Engineering a nanobody against a DUF167 family protein

The target was a DUF167 family protein from an unclassified Devosia, and the sequence used may represent one domain of it. Its binding site comprised a loop near the N terminus, the strand following that loop, and neighbouring strand and helix surfaces.

Target sequence: MPTSFEPTLPWRIDAAGLTLLVRVLPNAGRTALDEIMVLGDGRAALKLRVAAIPDKNKANDAVIAVLAQAMGISRSALRITSGATARLKTLHIAGDGPVLAARLAAALPASRDKTSH

Starting nanobody (VHH) sequence: QVQLVESGGGLVQAGGSLRLSCAASGFDFLNYAIAWYRQAPGKEREWVAAIYLAVGFTRYADSVKGRFTISRDNAKNTVYLQMNSLKPEDTAVYYCNVRDNGFGPPREQYWGQGTQVTVSA

Residues are numbered sequentially along each chain, not by an antibody scheme, and belong to the nanobody unless identified as the target's. All structures and outcomes were computed predictions, and none was confirmed by experiment.

In the starting model, CDR1 lay against target Arg12 and Ile13, while framework residues Tyr37 and Trp47 covered target Ser4 to Glu6. CDR2 reached both the loop and a helix, and CDR3 paired with the backbone of target Leu9 and Trp11. Each round mutated the best design so far, called the current lead, and was judged against it.

Round 1. D100P+R107D changed two CDR3 residues near target Arg12: Asp100, which formed a salt bridge with it, and Arg107, which placed a like charge beside it. The pair was predicted to destabilize the complex and was not kept. Neither new residue made a steady contact, the pose shifted, and CDR3 lost its backbone hydrogen bonds to target Leu9. Losing these bonds and the salt bridge probably outweighed any relief of repulsion.

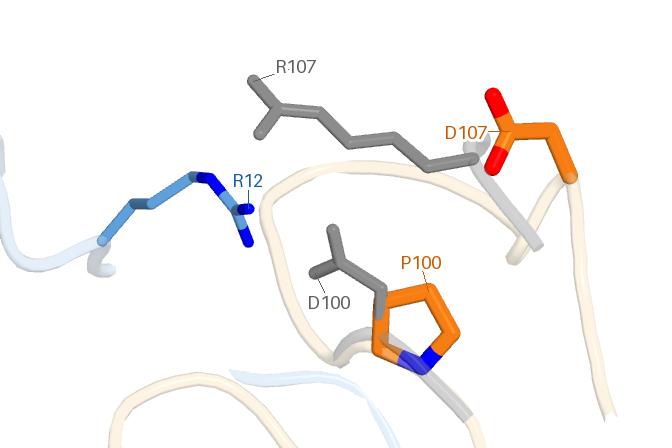
D100P+R107D is shown near target Arg12, with old side chains in gray, new ones in orange and the target in blue. Each close-up shows one of several predicted models, with close polar atoms joined by dashes; a bond that most other predictions lack is treated as absent in the text.

Round 2. L30G+G102Q removed a leucine that rested on target Ile13 and enlarged a glycine whose backbone hydrogen-bonded to target Arg12. The modelled interaction got weaker, so the starting design remained the current lead. Both new residues only grazed the target, and the Asp100 salt bridge and backbone pairing with target Leu9 disappeared. Glutamine may have disturbed CDR3, although lost leucine packing could also have contributed.

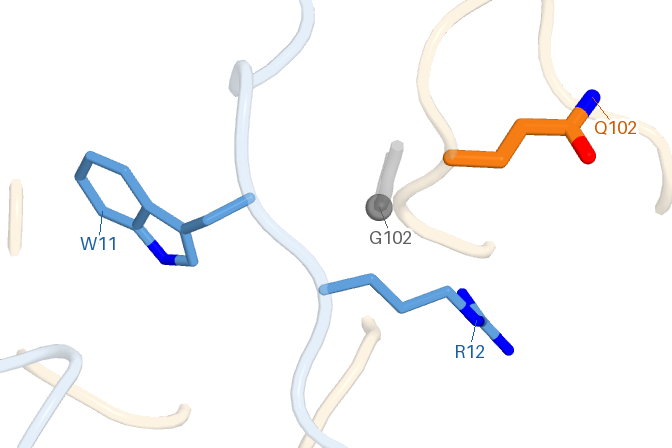
G102Q is shown with target Trp11 and Arg12.

Round 3. F57L+F103Y altered Phe57, which had no steady target contact, and Phe103, whose ring lay against target Pro10, Trp11, Thr19 and Leu21. The variant was expected to be a stronger binder and became the current lead. Tyr103 kept that packing, though not the backbone bond to target Leu9, a residue that Leu57 now brushed. Elsewhere, Glu44 met target Thr3 and Asn101 met target Thr8. These small differences did not clearly explain the gain or assign it to either mutation.

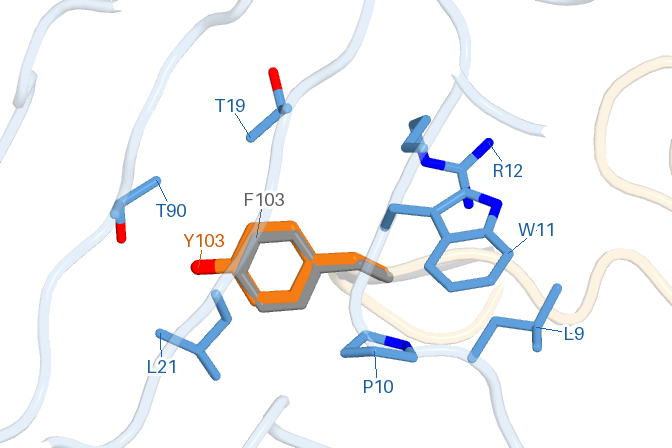
F103Y is shown among target residues including Pro10, Trp11, Thr19 and Leu21.

Round 4. A50N replaced a CDR2 alanine that touched target Glu6. The mutation was predicted to stabilize the complex and was carried forward. Asn50 preserved the contact and added hydrogen bonds to target Glu6 and the backbone of target Pro7, although the recent Glu44 contact and the Gly102 hydrogen bond were lost. The amide probably helped by satisfying polar groups on the target loop, which a methyl group cannot do.

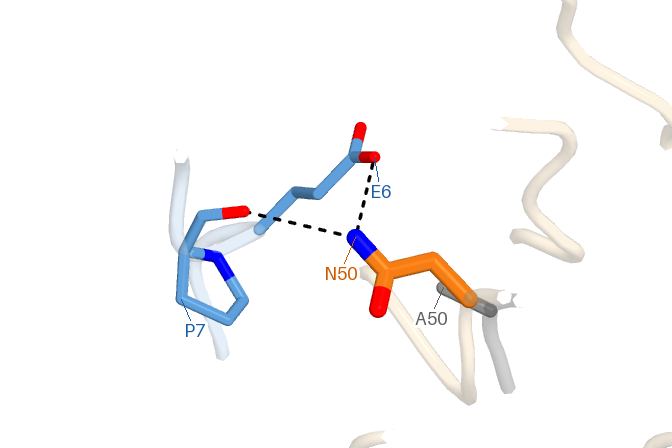
A50N is shown beside target Glu6 and Pro7.

Round 5. Y103P replaced the tyrosine that covered target Pro10, Trp11, Thr19 and Leu21 and, in the current lead, used its backbone to bond with target Leu9, Trp11 and Arg12. The modelled interaction weakened, and Tyr103 stayed. Pro103 retained much of the packing but lost target Thr19 and those hydrogen bonds. Proline lacks a backbone NH and an aromatic ring's reach, which likely made it a poor substitute.

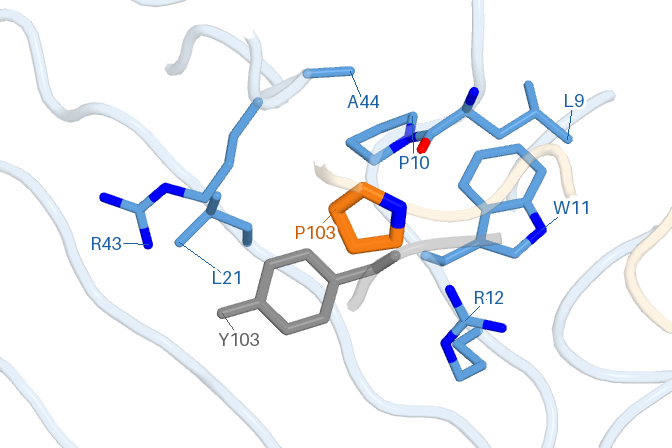
Y103P is shown with target residues including Leu9, Pro10, Trp11, Arg12 and Leu21.

Round 6. I34M+Y52F changed Ile34, which made no steady target contact, and Tyr52, which leaned on target Leu9 but no longer had its original hydrogen bond to target Glu6. The modelled interaction got stronger, and both mutations entered the current lead. Phe52 lay along target Pro7, Thr8 and Leu9, while Leu30, Asn50 and Val55 gained packing against target Pro98, Pro7 and Trp11, respectively. Removing the hydroxyl may have let the ring settle onto the loop. Met34 made no steady contact either, but could have acted indirectly.

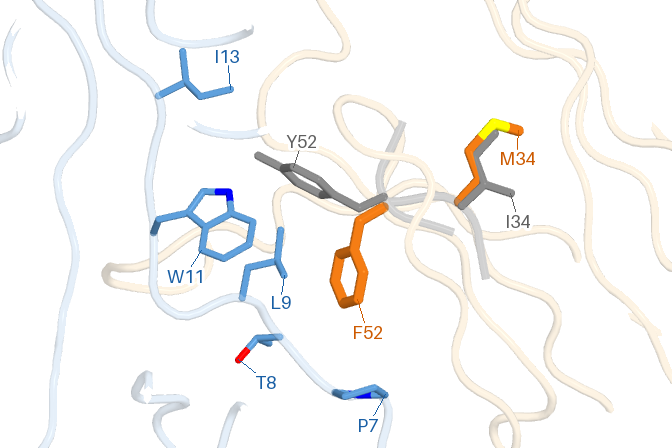
I34M+Y52F is shown with target Pro7, Thr8, Leu9, Trp11 and Ile13.

Round 7. F52L+R107E exchanged the ring lying on target Pro7 to Leu9 for a smaller side chain and reversed the positive charge near target Arg12. The variant was expected to be a much weaker binder and was discarded. It could not be placed reliably on the target, so no contacts were available to explain the result. Loss of the broad aromatic surface was one possible cause.

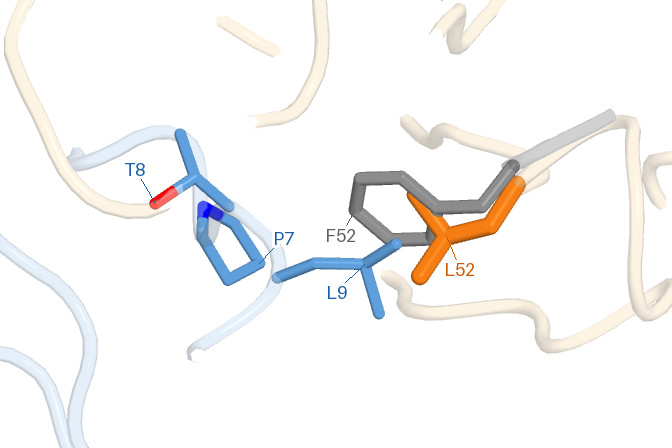
F52L is shown with target Pro7, Thr8 and Leu9.

Round 8. F52R+R107K put a charged residue in place of the same loop-packing ring and conserved the charge near target Arg12. The pair was predicted to destabilize the complex greatly and was dropped. In a shifted pose, Arg52 touched target Leu9 and hydrogen-bonded to the backbone of target Pro7, but Trp47 and Asn50 lost their hold on that proline. Lys107 remained near target Arg12, making position 52 the likelier, though unproven, source of the loss.

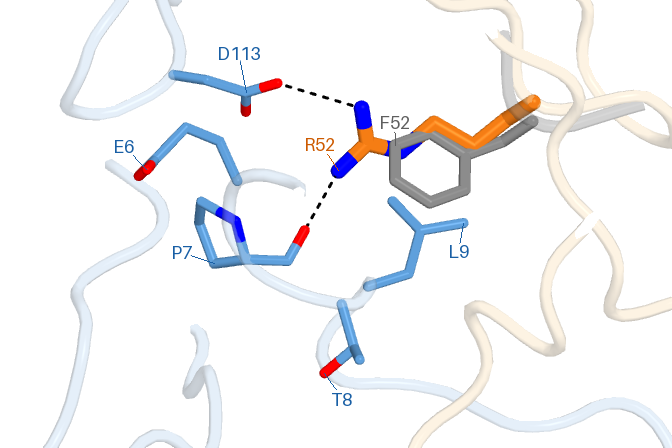
F52R is shown with target Glu6 to Leu9 and Asp113.

Round 9. A54G+N101S trimmed Ala54, which grazed target Ile13, and Asn101, which touched target Thr8 and hydrogen-bonded to target Glu6, Pro7 and Leu9. The modelled interaction was essentially unchanged, and the current lead was retained. Gly54 had no steady contact, and Ser101 kept only the backbone pairing with target Leu9. This suggested that the asparagine side chain mattered less than its contacts implied.

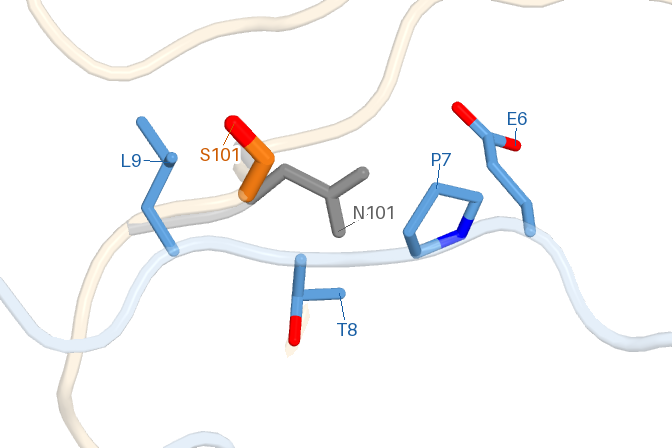
N101S is shown alongside target Glu6, Pro7, Thr8 and Leu9.

Round 10. R99P+G102S replaced Arg99, which formed a salt bridge with target Glu6, and Gly102, which lightly touched target Leu9, Trp11 and Arg12. The modelled interaction became far weaker, and neither mutation was kept. No dependable pose emerged. Removing the charge or restricting the CDR3 backbone could have been responsible, but neither idea could be checked against contacts.

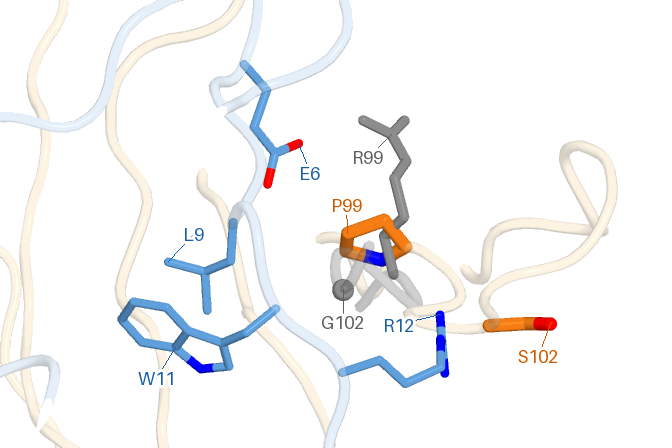
R99P+G102S is laid onto the earlier design's pose, with target Glu6, Leu9, Trp11 and Arg12.

Round 11. L30D+N31E introduced acidic residues into CDR1. Leu30 had contacted target Ile13 and Pro98, while Asn31 had lain against target Arg12 and Ile13 and bonded to the latter's backbone. The variant was expected to be a far weaker binder and was set aside. The pose moved, and neither acid held a steady contact. Despite the nearby target arginine, this largely nonpolar patch probably could not compensate for stripping water from carboxylates.

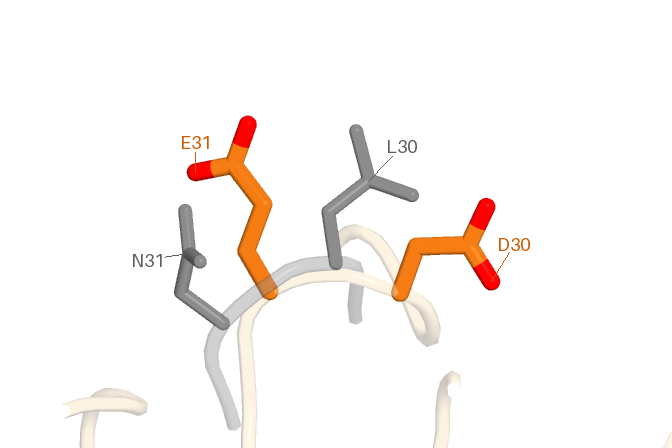
L30D+N31E is shown with the old binder laid onto the new pose and no target residue near enough to draw.

Round 12. R59P+D100N changed Arg59, which now rested on target Pro7, and Asp100, the salt-bridge partner of target Arg12. A large destabilization was predicted, so the current lead stood. Pro59 still touched target Pro7, and Asn100 hydrogen-bonded to target Arg12, but Asn50 and Asn101 lost their bonds to the target Pro7 backbone. A neutral amide may have been an inadequate partner for arginine, or proline may have distorted CDR2.

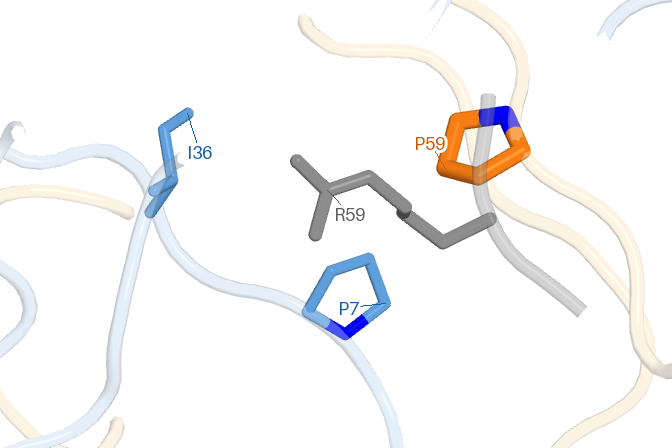
R59P is shown with target Pro7 and Ile36.

Round 13. F52K+G102N replaced the ring on target Pro7 to Leu9 and the glycine that skimmed target Leu9, Trp11 and Arg12. The modelled interaction got much weaker, and the variant was rejected. Lys52 formed a salt bridge with target Glu6 and still touched target Leu9, while Asn102 made only glancing contacts. The pose shifted, separating Tyr37 from target Glu6 and Trp47 from target Pro7. The new charge pair apparently could not repay the lost contacts.

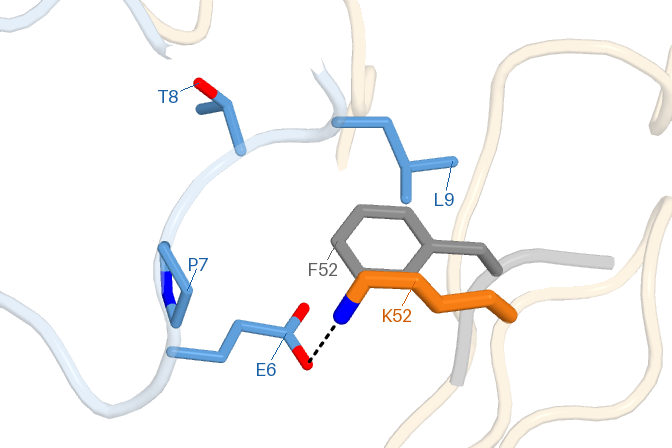
F52K is shown beside target Glu6, Pro7, Thr8 and Leu9.

Round 14. N31Q added one methylene to the side chain that fitted against target Arg12 and Ile13 and bonded to the latter's backbone. This mutation alone was predicted to destabilize the complex severely and was not adopted. Gln31 kept the hydrogen bond but lost the packing. Farther away, Asn50 lost its bond to target Pro7, and Val55 and Leu57 lost contact with target Ala101 and Ala105, respectively. Accommodating the longer amide probably strained the fit elsewhere.

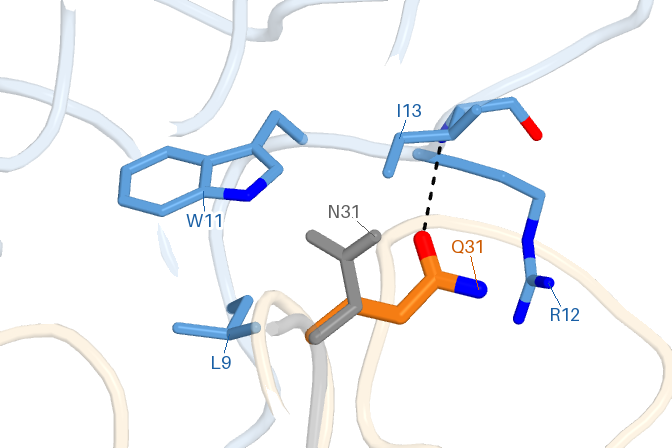
N31Q is shown with target Leu9, Trp11, Arg12 and Ile13, with the old binder laid onto the new pose.

Round 15. L57E+R59Y altered two CDR2 residues that rested on target Ala105 and Pro7, respectively. The variant was expected to be a much weaker binder, leaving the current lead in place. Both replacements kept those partners, but Leu30 lost packing with target Pro98, Tyr37 lost packing with target Glu6, and Asn50 lost its bond to target Pro7. A carboxylate beside a nonpolar helix face may have been costly, although its effect was not separated from the tyrosine's.

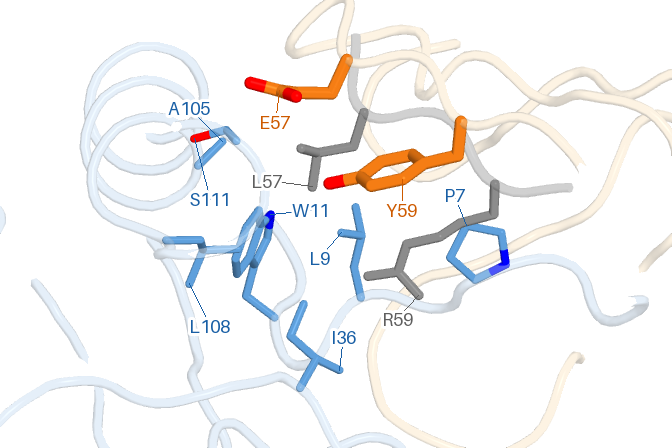
L57E+R59Y is shown with target residues including Pro7, Ile36, Ala105 and Leu108.

Round 16. D100F+N101L put hydrophobic side chains in place of the aspartate paired with target Arg12 and the asparagine running along target Glu6 to Leu9. The modelled interaction weakened sharply, and the pair was not kept. Phe100 lay against target Arg12 without balancing its charge, Leu101 retained only its backbone bond, and Trp47, Asn50 and Phe52 lost some loop contacts. Since serine had been tolerated at position 101, the missing salt bridge or leucine's bulk seemed the likelier cause than the missing amide.

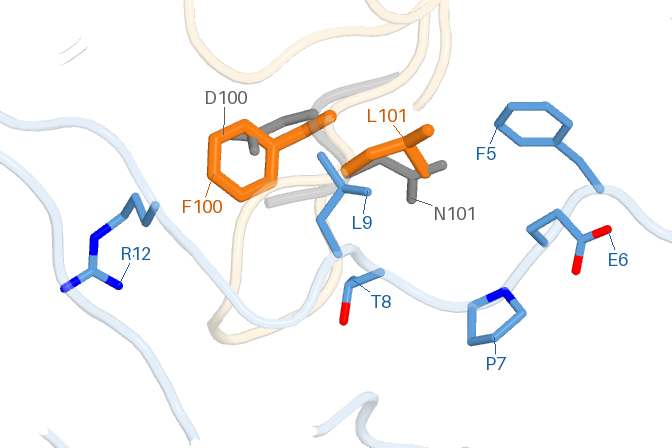
D100F+N101L is shown with target Phe5 to Leu9 and Arg12.

The best design overall was the lead established in round 6, I34M+A50N+Y52F+F57L+F103Y. It was expected to be a far stronger binder than the starting nanobody, and its interface was predicted with confidence.

Final sequence: QVQLVESGGGLVQAGGSLRLSCAASGFDFLNYAMAWYRQAPGKEREWVANIFLAVGLTRYADSVKGRFTISRDNAKNTVYLQMNSLKPEDTAVYYCNVRDNGYGPPREQYWGQGTQVTVSA

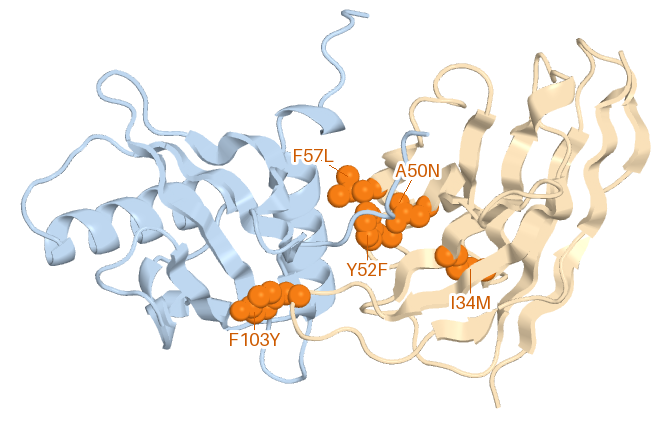
The final complex is shown with the target in pale blue, the nanobody in pale orange and the side chains that differ from the start as orange spheres.

Taken together, the predictions favored a binder that gripped the target's N-terminal loop with both polar and nonpolar groups. Asparagine at position 50, bonded to target Glu6 and Pro7, was the only gain traced to a single mutation. Phenylalanine was favored at 52, with Tyr37 and Trp47 supporting the same loop. In CDR3, the preferred arrangement had an aromatic residue at 103, backbone pairing with target Leu9 and Trp11, glycine at 102, and Arg99 and Asp100 opposite target Glu6 and Arg12. Position 101 accepted either of two small polar residues, asparagine or serine. The short amide of Asn31 suited the target strand, and nonpolar residues at 30, 55 and 57 suited target Ile13, Trp11 and the helix.

The predictions most directly disfavored glutamine at 31 and proline at 103. Paired mutations also argued, less specifically, against acids at 30, 31 and 57, leucine or positive charges at 52, larger residues at 102, prolines at 59, 99 and 100, and loss of either salt bridge. A new local bond was generally not favored when it came at the expense of the contacts around target Pro7.